# Reading a Helical Interface: Substitutions in a Minibinder Against a HIT Domain Protein

The target is a HIT domain-containing protein from Pseudomonadota, a member of a family named for its histidine triad motif. The binder is a 91-residue helical minibinder. Structures and binding outcomes alike come from a structure prediction model; nothing here is measured in a lab.

Target sequence: MTEYHLDERLARDSDLVTKIGLCELRLMKDGRWPWLVLIPQRGGISEVFELTPLDQTMLTFETALVGEALKRATGATKINVAAIGNIVRQLHVHVIARNEGDPNWPGPVWGFGSAEIRDDEERASLAAKLVEALKS

Starting binder sequence: SRREKFRKLLAAAANGASELEIIELLGEMLDLSEEKIEKLRKARRMKGGRKKRHFQALINYVNLAASQPGLTEKEEDHAMEKIEYMVSVIT

Predicted structure:
């Protein structure tokens, strides 16, 4: 049985917001969009179908819970959800707030430009808003 | 024990227990206060909204767990933890 360990690249590129039921919730440092990742706290998992049916159901629930909280916290036009991760193989689900006129709108965030790091205070403020939105 | 009450909950769900019966068994398994049990009953009665959706998700999860053949004790532990978390989101 493989112990859960957060990939070093995810740890480097994001801040911990909170741990929820199945997932660790993190905020990406790239500030071009309010960009969350959910990482199921299960070792050795690369693909959704490697999770048990119970954990797959829980991941869906938490993706929706977090997506709704993110939309409330940011006033986003849309929430994008994706599990794209060719380089970081550890299963992680992106939950991204999108607004008309944001960078690369209406295209996806992947492959567009370079990361623009949100400053520490702004990241902490957004993380706190998200924690409050998850409570309500 | 909590595991014995969990197995009782799953057996009841597998045999078609009502949502109200499931709430009572969740109360036993998690040692919920009457106030929290009533919050689950209230969420059940709601016609829509976030608490209703979370309640529906909880019931779906319990029913899914009841349909799984041969859960190991580790898998049971994980399911109990997730049920407890889902209840906490509602209550």
């Amino acid at each position: 049985m493989t112990e859960y360990h957060l990939d070093e690249r995810l740890a480097r590129d994001s801040d911990l917001v909170t741990k929820i039921g199945l997932c660790e919730l993190r905020l990406m440092k790239d500030g071009r969009w309010p960009w969350l990742v959910l990482i199921p706290q299960r070792g050795g998992i690369s693909e959704v179908f490697e999770l048990t049916p119970l954990d797959q159901t829980m991941l869906t629930f938490e993706t929706a819970l977090v997506g709704e909280a993110l939309k409330r916290a940011t006033g986003a036009t849309k929430i994008n959800v994706a599990a794209i991760g060719n380089i970081v193989r550890q299963l992680h689900v992106h939950v991204i707030a999108r607004n008309e006129g944001d960078p690369n709108w209406p295209g996806p965030v992947w492959g567009f430009g370079s990361a623009e790091i949100r400053d520490d205070e702004e990241r902490a403020s957004l993380a706190a808003k998200l924690v409050e939105a998850l409570k309500s | 024990s909590r595991r014995e009450k969990f197995r009782k909950l799953l057996a009841a769900a597998a045999n078609g227990a009502s949502e109200l019966e499931i709430i009572e068994l969740l109360g036993e398994m998690l040692d919920l206060s009457e106030e929290k049990i009533e919050k689950l009953r209230k969420a059940r009665r709601m016609k829509g909204g976030r608490k209703k959706r979370h309640f529906q998700a909880l019931i779906n999860y319990v029913n899914l767990a009841a349909s799984q053949p041969g859960l190991t004790e580790k898998e049971e532990d994980h399911a109990m933890e997730k049920i407890e978390y889902m209840v906490s989101v509602i209550t």

## The site

The target offers a greasy helical surface built around L54, M58, F61 and L65. Charge surrounds it: E62 and E68 are acidic, R42 and R72 basic. Loop residues M1, I20 and G21 lie at one edge, and the chain end at S136 at another.

Two binder helices cover this surface. On helix 4, R50 and R53 sit near E68, H54 and A57 rest on F61, and Y61, L64 and A65 cover the stretch from P53 to M58. On helix 5, K74 meets M1, H78 and K82 lie near R42, and Y85 and M86 reach the greasy centre.

Each mutant below is compared with the current lead, which at first is the starting design. Try to guess each outcome before reading the result.

## K74R

K74, at the start of binder helix 5, lies against target M1. The substitution keeps the positive charge but changes the shape of the group carrying it. Does the K74R mutant bind the target more tightly than the current lead, by prediction?

Result: No, less tightly, the model predicts. R74 still rests on M1, so the contacts do not explain the loss. The starting design remains the lead.

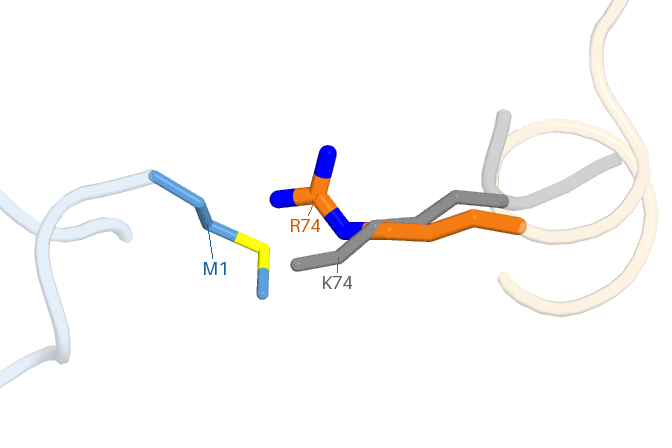
Close-up of K74R, with the old side chain in gray, the new one in orange and target residue M1 in blue. These views use one predicted model apiece and draw its polar contacts as dashes; the text counts only contacts that most of the models share.

## R50F + K82R

Binder R50, on helix 4, lies along target E68, hydrogen-bonds to the backbone of S136 and has R72, a like charge, nearby. K82, on helix 5, covers G21, L22 and M58, close to the like charge of R42. One substitution removes a charge; the other keeps one. Suppose we drop this pair from the panel: would we miss a better predicted binder?

Result: No, drop it; predicted binding declines sharply. The model no longer gives a trustworthy interface, so there are no new contacts to read. Phenylalanine cannot replace arginine's charge beside E68, which may contribute, but the two substitutions are not separated. The lead is unchanged.

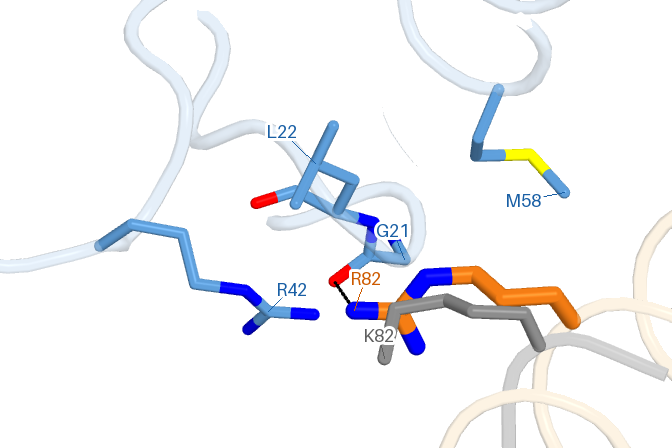
Close-up of K82R, with target residues G21, L22, R42 and M58.

## H54W + Q68T

Binder H54, in the middle of helix 4, rests on target F61. Q68, in the loop after that helix, touches L54. The mutant puts a large aromatic at the first position and a shorter polar residue at the second. Should this pair be avoided?

Result: Yes, predicted binding drops a long way. No reliable interface is modelled. Tryptophan's bulk may be hard to fit against F61, though Q68T could share the blame. The lead stays as it was.

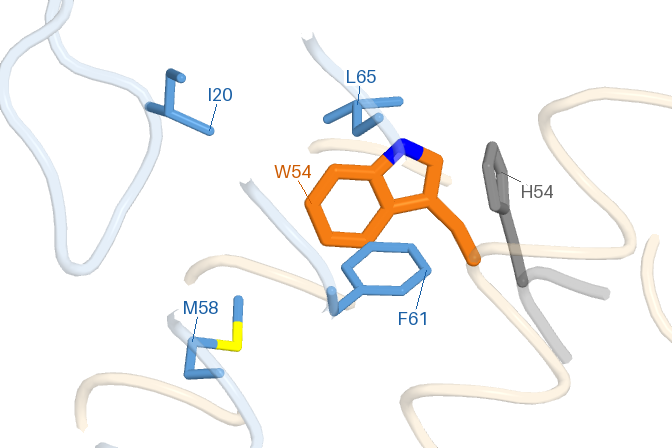
Close-up of H54W, with target residues I20, M58, F61 and L65.

## H54M

Here H54 changes alone, from a polar ring to a flexible, greasy chain facing the same F61. Is H54M a predicted upgrade over the current lead?

Result: No, it's a downgrade, and a large one by prediction. Again the model settles on no dependable interface. Methionine should suit a greasy neighbour, so simple chemistry does not account for the loss. The starting design still leads.

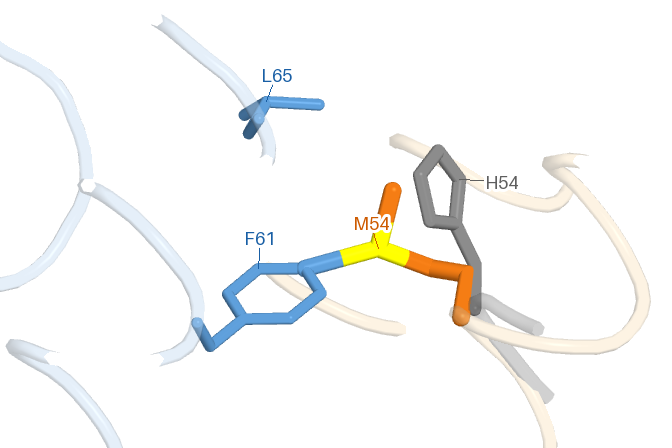
Close-up of H54M, with target residues F61 and L65.

## G27A + Y85F

G27, on binder helix 2, has no steady contact with the target. Y85, on helix 5, covers target I20, G21 and M58. The first substitution adds a methyl group away from the interface; the second strips a hydroxyl from an aromatic ring within it. Say whether the pair raises predicted binding.

Result: It does. F85 keeps I20 and G21, gives up M58, and now meets F61, E62 and L65. A ring without its hydroxyl plausibly suits this greasy surface better. Alanine also favors helices more than glycine does, so G27A may help too, and the credit cannot be divided. Both substitutions carry forward in a new lead.

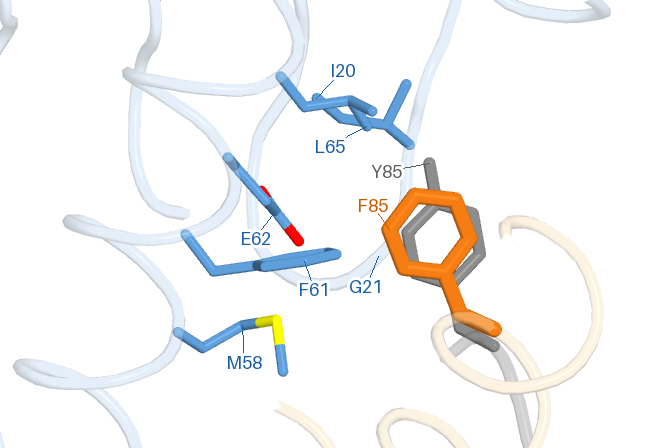
Close-up of Y85F, with target residues I20, G21, M58, F61, E62 and L65.

## M86Y

M86, beside F85 on binder helix 5, packs against target M58 and F61. Tyrosine would bring a rigid ring and a hydroxyl. Is the predicted effect on affinity positive, negative or null?

Result: Negative, and strongly so. The model offers no interface to trust. A likely reason is that tyrosine is bulkier and less flexible than the methionine it replaces. M86 stays in the lead.

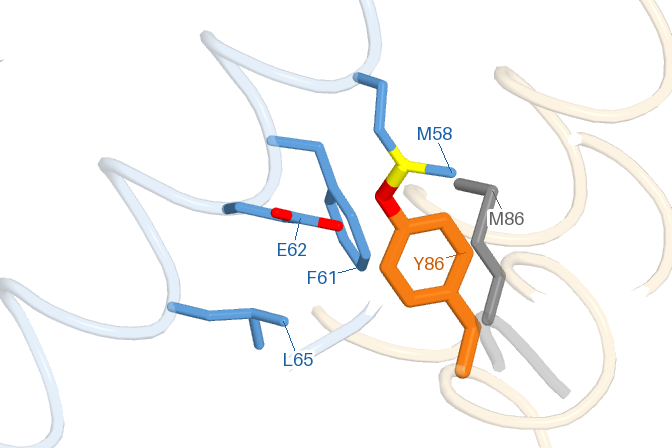
Close-up of M86Y, with target residues M58, F61, E62 and L65.

## Q68G + E81D

Q68 touches target L54 from its loop, while E81, on helix 5, has no steady target contact. Glycine removes a side chain; aspartate merely shortens one. Is this mutant predicted to bind more tightly than the current lead?

Result: No, just about as tightly. G68 loses the touch on L54, and nearby L64 loses P53, yet the prediction hardly moves. The Q68 contact may therefore matter little, unless E81D offsets its loss. Neither substitution is carried forward.

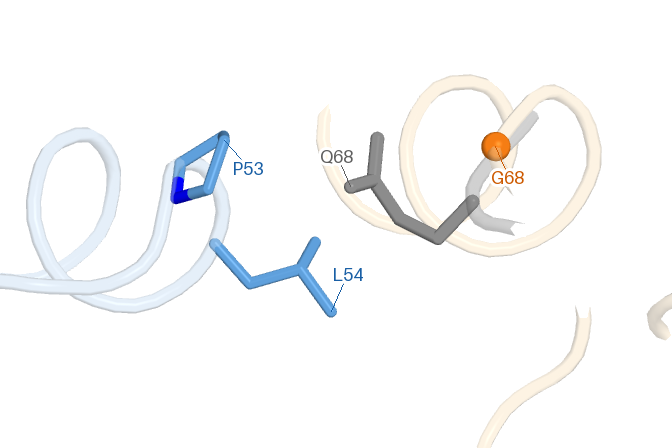
Close-up of Q68G, with target residues P53 and L54.

## H78F

H78, on binder helix 5, lies against target R42 and hydrogen-bonds to it. Phenylalanine keeps a ring but cannot form that bond. If we leave H78F out, do we lose a better predicted binder?

Result: No, leave it out; predicted binding declines. F78 still packs against R42 and adds L22, while F85 loses G21. The missing hydrogen bond is a reasonable explanation. H78 stays.

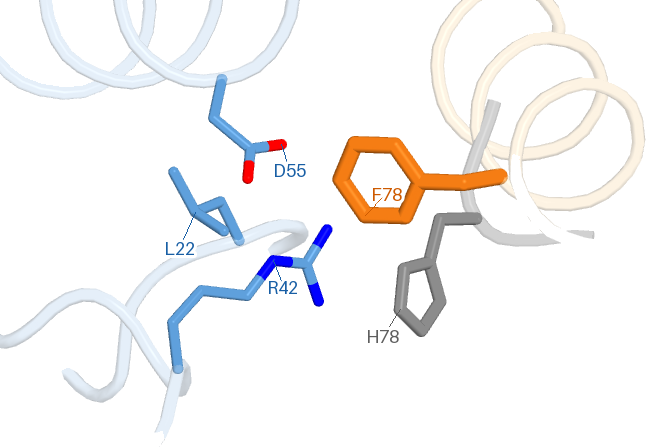
Close-up of H78F, with target residues L22, R42 and D55.

## K74R on the current lead

K74 again faces target M1, but the surrounding binder now carries A27 and F85. Should K74R be avoided in this setting?

Result: Not necessarily; it's predicted to be about neutral. R74 touches M1 just as K74 does. The contacts do not show why the same substitution costs binding in the starting design but not here. The lead keeps K74.

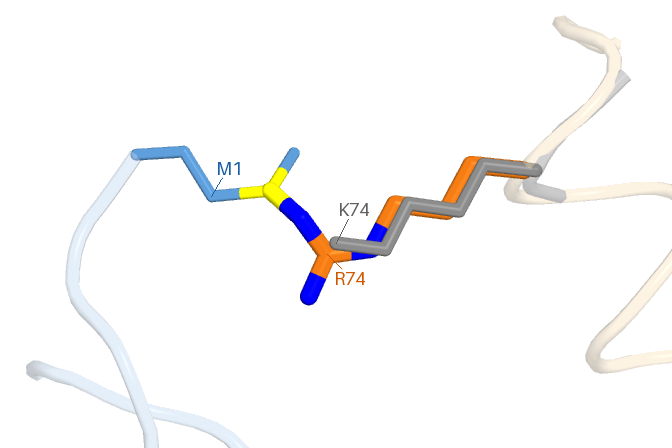
Close-up of K74R in this later background, with target residue M1.

## L71F + V89A

L71, in the loop between binder helices 4 and 5, only grazes target L54. V89, near the end of helix 5, packs against F61 and L65. One substitution enlarges a greasy side chain and the other trims one. Is the pair a predicted upgrade?

Result: No, it's a steep downgrade by prediction. F71 gains a firmer contact with L54, but A89 keeps only a faint touch on F61 and loses L65. H78 also loses its hydrogen bond to R42. Lost greasy contact at position 89 may be the cause, though L71F is not ruled out. The lead does not change.

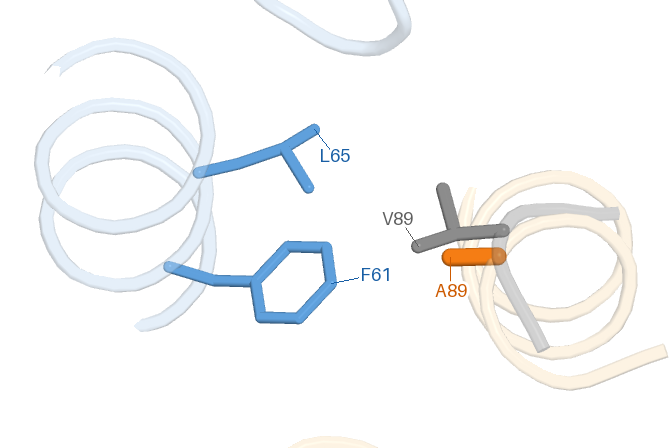
Close-up of V89A, with target residues F61 and L65.

## R50M + F85L

R50 lies along target E68, near R72, and hydrogen-bonds to the backbone of S136. F85 spans I20, G21, F61, E62 and L65. The mutant swaps a charged side chain and an aromatic one for flexible, greasy ones. Say whether it raises predicted binding.

Result: It doesn't; it lowers it greatly. M50 still touches E68 but loses the bond at S136. L85 keeps I20 and gains M58, but gives up the rest. Losing both a charge and an aromatic ring fits the decline, though the two effects cannot be separated. R50 and F85 remain.

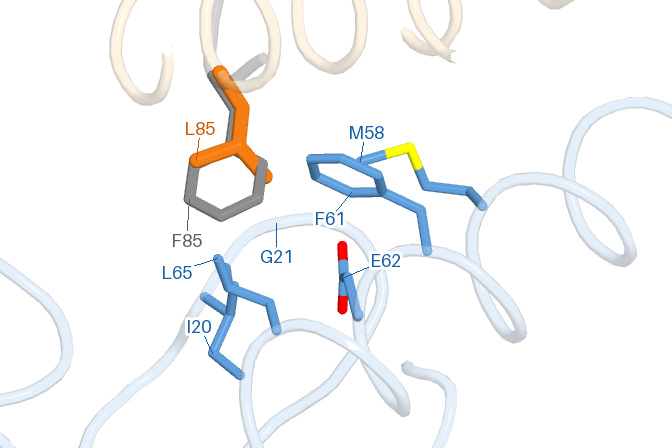
Close-up of F85L, with target residues I20, G21, M58, F61, E62 and L65.

## A57K

A57, on binder helix 4, is a small residue tucked against target F61. Lysine is long and charged. Is the predicted effect on affinity positive, negative or null?

Result: Negative, by a wide margin. No credible interface is modelled. The likely problem is a long, charged chain where a small one lies against an aromatic ring. A57 is retained.

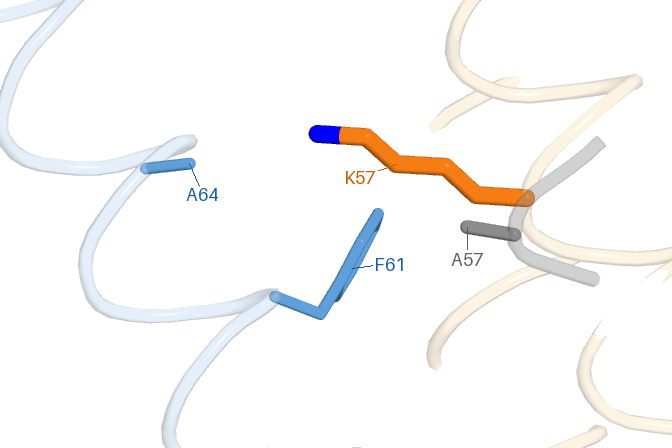
Close-up of A57K, with target residues F61 and A64.

## H54R

H54 still rests on target F61 in the current lead. Arginine is longer and carries a full positive charge, with both E68 and R72 within possible reach. Is the H54R mutant predicted to bind more tightly?

Result: Yes, far more tightly. R54 keeps F61, adds L65, forms a salt bridge with E68 and hydrogen-bonds to the backbone of S136, despite the like charge of R72 nearby. Meanwhile R50 shifts from E68 to R72, and R53 loses its own salt bridge with E68. The opposite charge facing E68 is the likeliest gain, one that neither methionine nor tryptophan could supply. H54R joins the lead.

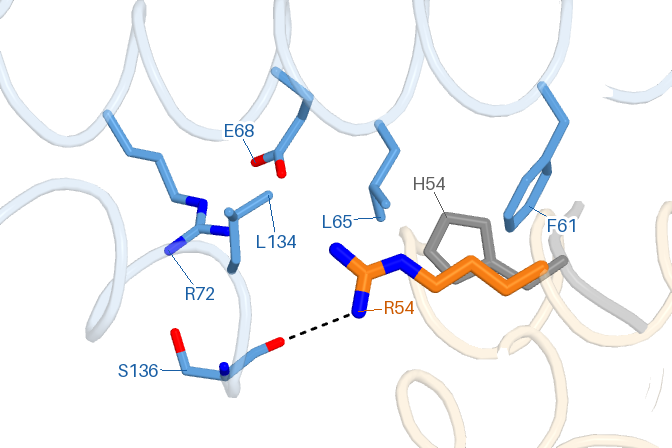
Close-up of H54R, with target residues F61, L65, E68, R72, L134 and S136.

## R50K

R50 now lies against target R72 and S136 and hydrogen-bonds to the S136 backbone. Lysine keeps the charge in a slimmer side chain. Would dropping R50K from the panel mean missing a better predicted binder?

Result: No, drop it; predicted binding declines. K50 keeps the S136 bond and touches E68, and R53 regains its salt bridge there. However, R54 loses its own bond to S136, which may be the cost. R50 stays.

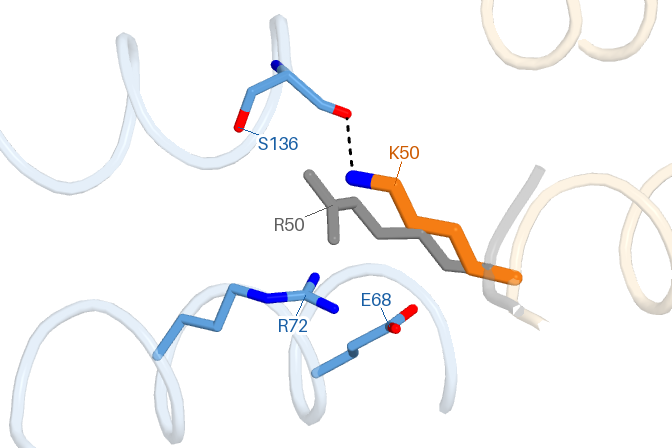
Close-up of R50K, with target residues E68, R72 and S136.

## K51Q

K51, next to R50 on helix 4, makes only faint contact with target K135 and S136. Glutamine is shorter and uncharged. Should K51Q be avoided?

Result: Yes, predicted binding drops. Q51 has no steady contact. R53 regains its salt bridge with E68, while R54 loses L65. These mixed changes do not clearly explain the result. K51 remains in the lead.

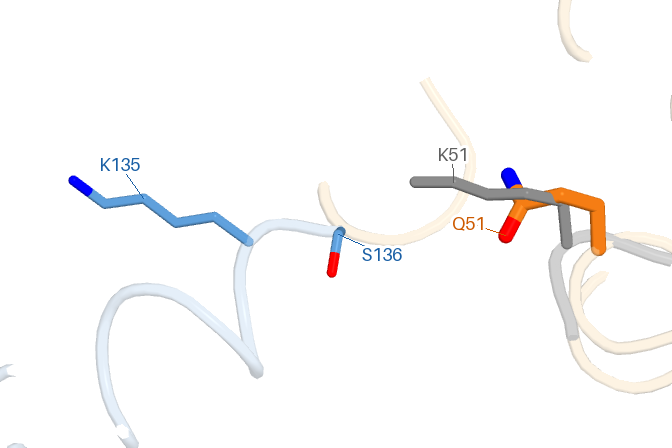
Close-up of K51Q, with target residues K135 and S136.

## K82A

K82, on binder helix 5, covers target G21, L22 and M58 with its charge close to R42. Alanine removes both the length and the charge. Is K82A a predicted upgrade over the current lead?

Result: Yes, it's an upgrade. A82 touches only M58, so the gain comes despite less contact. Relief from the like charge of R42 is a plausible reason. K82A is carried forward.

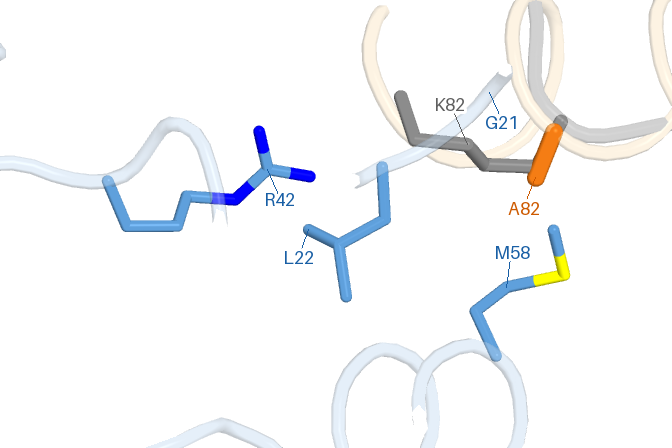
Close-up of K82A, with target residues G21, L22, R42 and M58.

## A82V

A82 now rests on target M58. Valine is also uncharged, but bulkier. Say whether A82V raises predicted binding.

Result: It doesn't; it lowers it. V82 adds G21, but Y61 loses M58, while F85 and V89 both lose F61. The extra bulk may disturb the neighbouring packing. A82 stays.

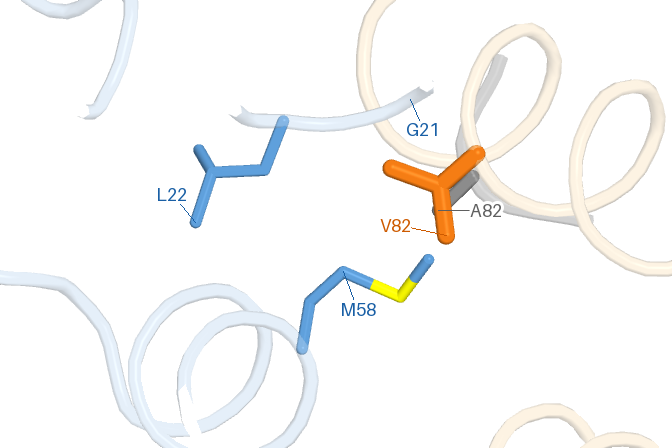
Close-up of A82V, with target residues G21, L22 and M58.

## The final design

The best design carries G27A, H54R, K82A and Y85F, and is predicted to bind far better than the starting design.

Final binder sequence: SRREKFRKLLAAAANGASELEIIELLAEMLDLSEEKIEKLRKARRMKGGRKKRRFQALINYVNLAASQPGLTEKEEDHAMEAIEFMVSVIT

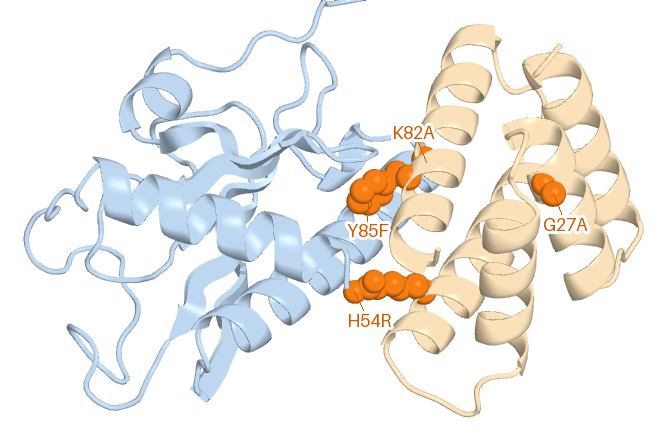
The whole final complex, with the target in pale blue, the binder in pale orange and the side chains that differ from the start as orange spheres.

## What this target wants from a binder

The predictions favor positive charge on helix 4 facing E68 and the chain end at S136. Arginine at position 54 brings the clearest gain. Arginine is also preferred at 50: lysine is worse, and the mutants with phenylalanine or methionine there fall much further, though each carries a second substitution.

The greasy centre around M58 and F61 calls for well-fitted side chains. Keep position 57 small, since lysine there is predicted to be very costly. Keep methionine at 86, where tyrosine fares badly. Phenylalanine looks good at 85 and valine at 89, but the evidence for both comes from paired substitutions. Y61, L64 and A65 also cover this region, though they are never varied.

Near R42, the predictions favor histidine at 78 over phenylalanine, and a small, uncharged residue at 82. Alanine there beats both lysine and valine, so avoid excess bulk as well as like charge.

The edges are less clear. Position 74 accepts lysine or arginine in one background but prefers lysine in the other. Position 68 may tolerate change, and lysine is favored at 51 for reasons the contacts leave open.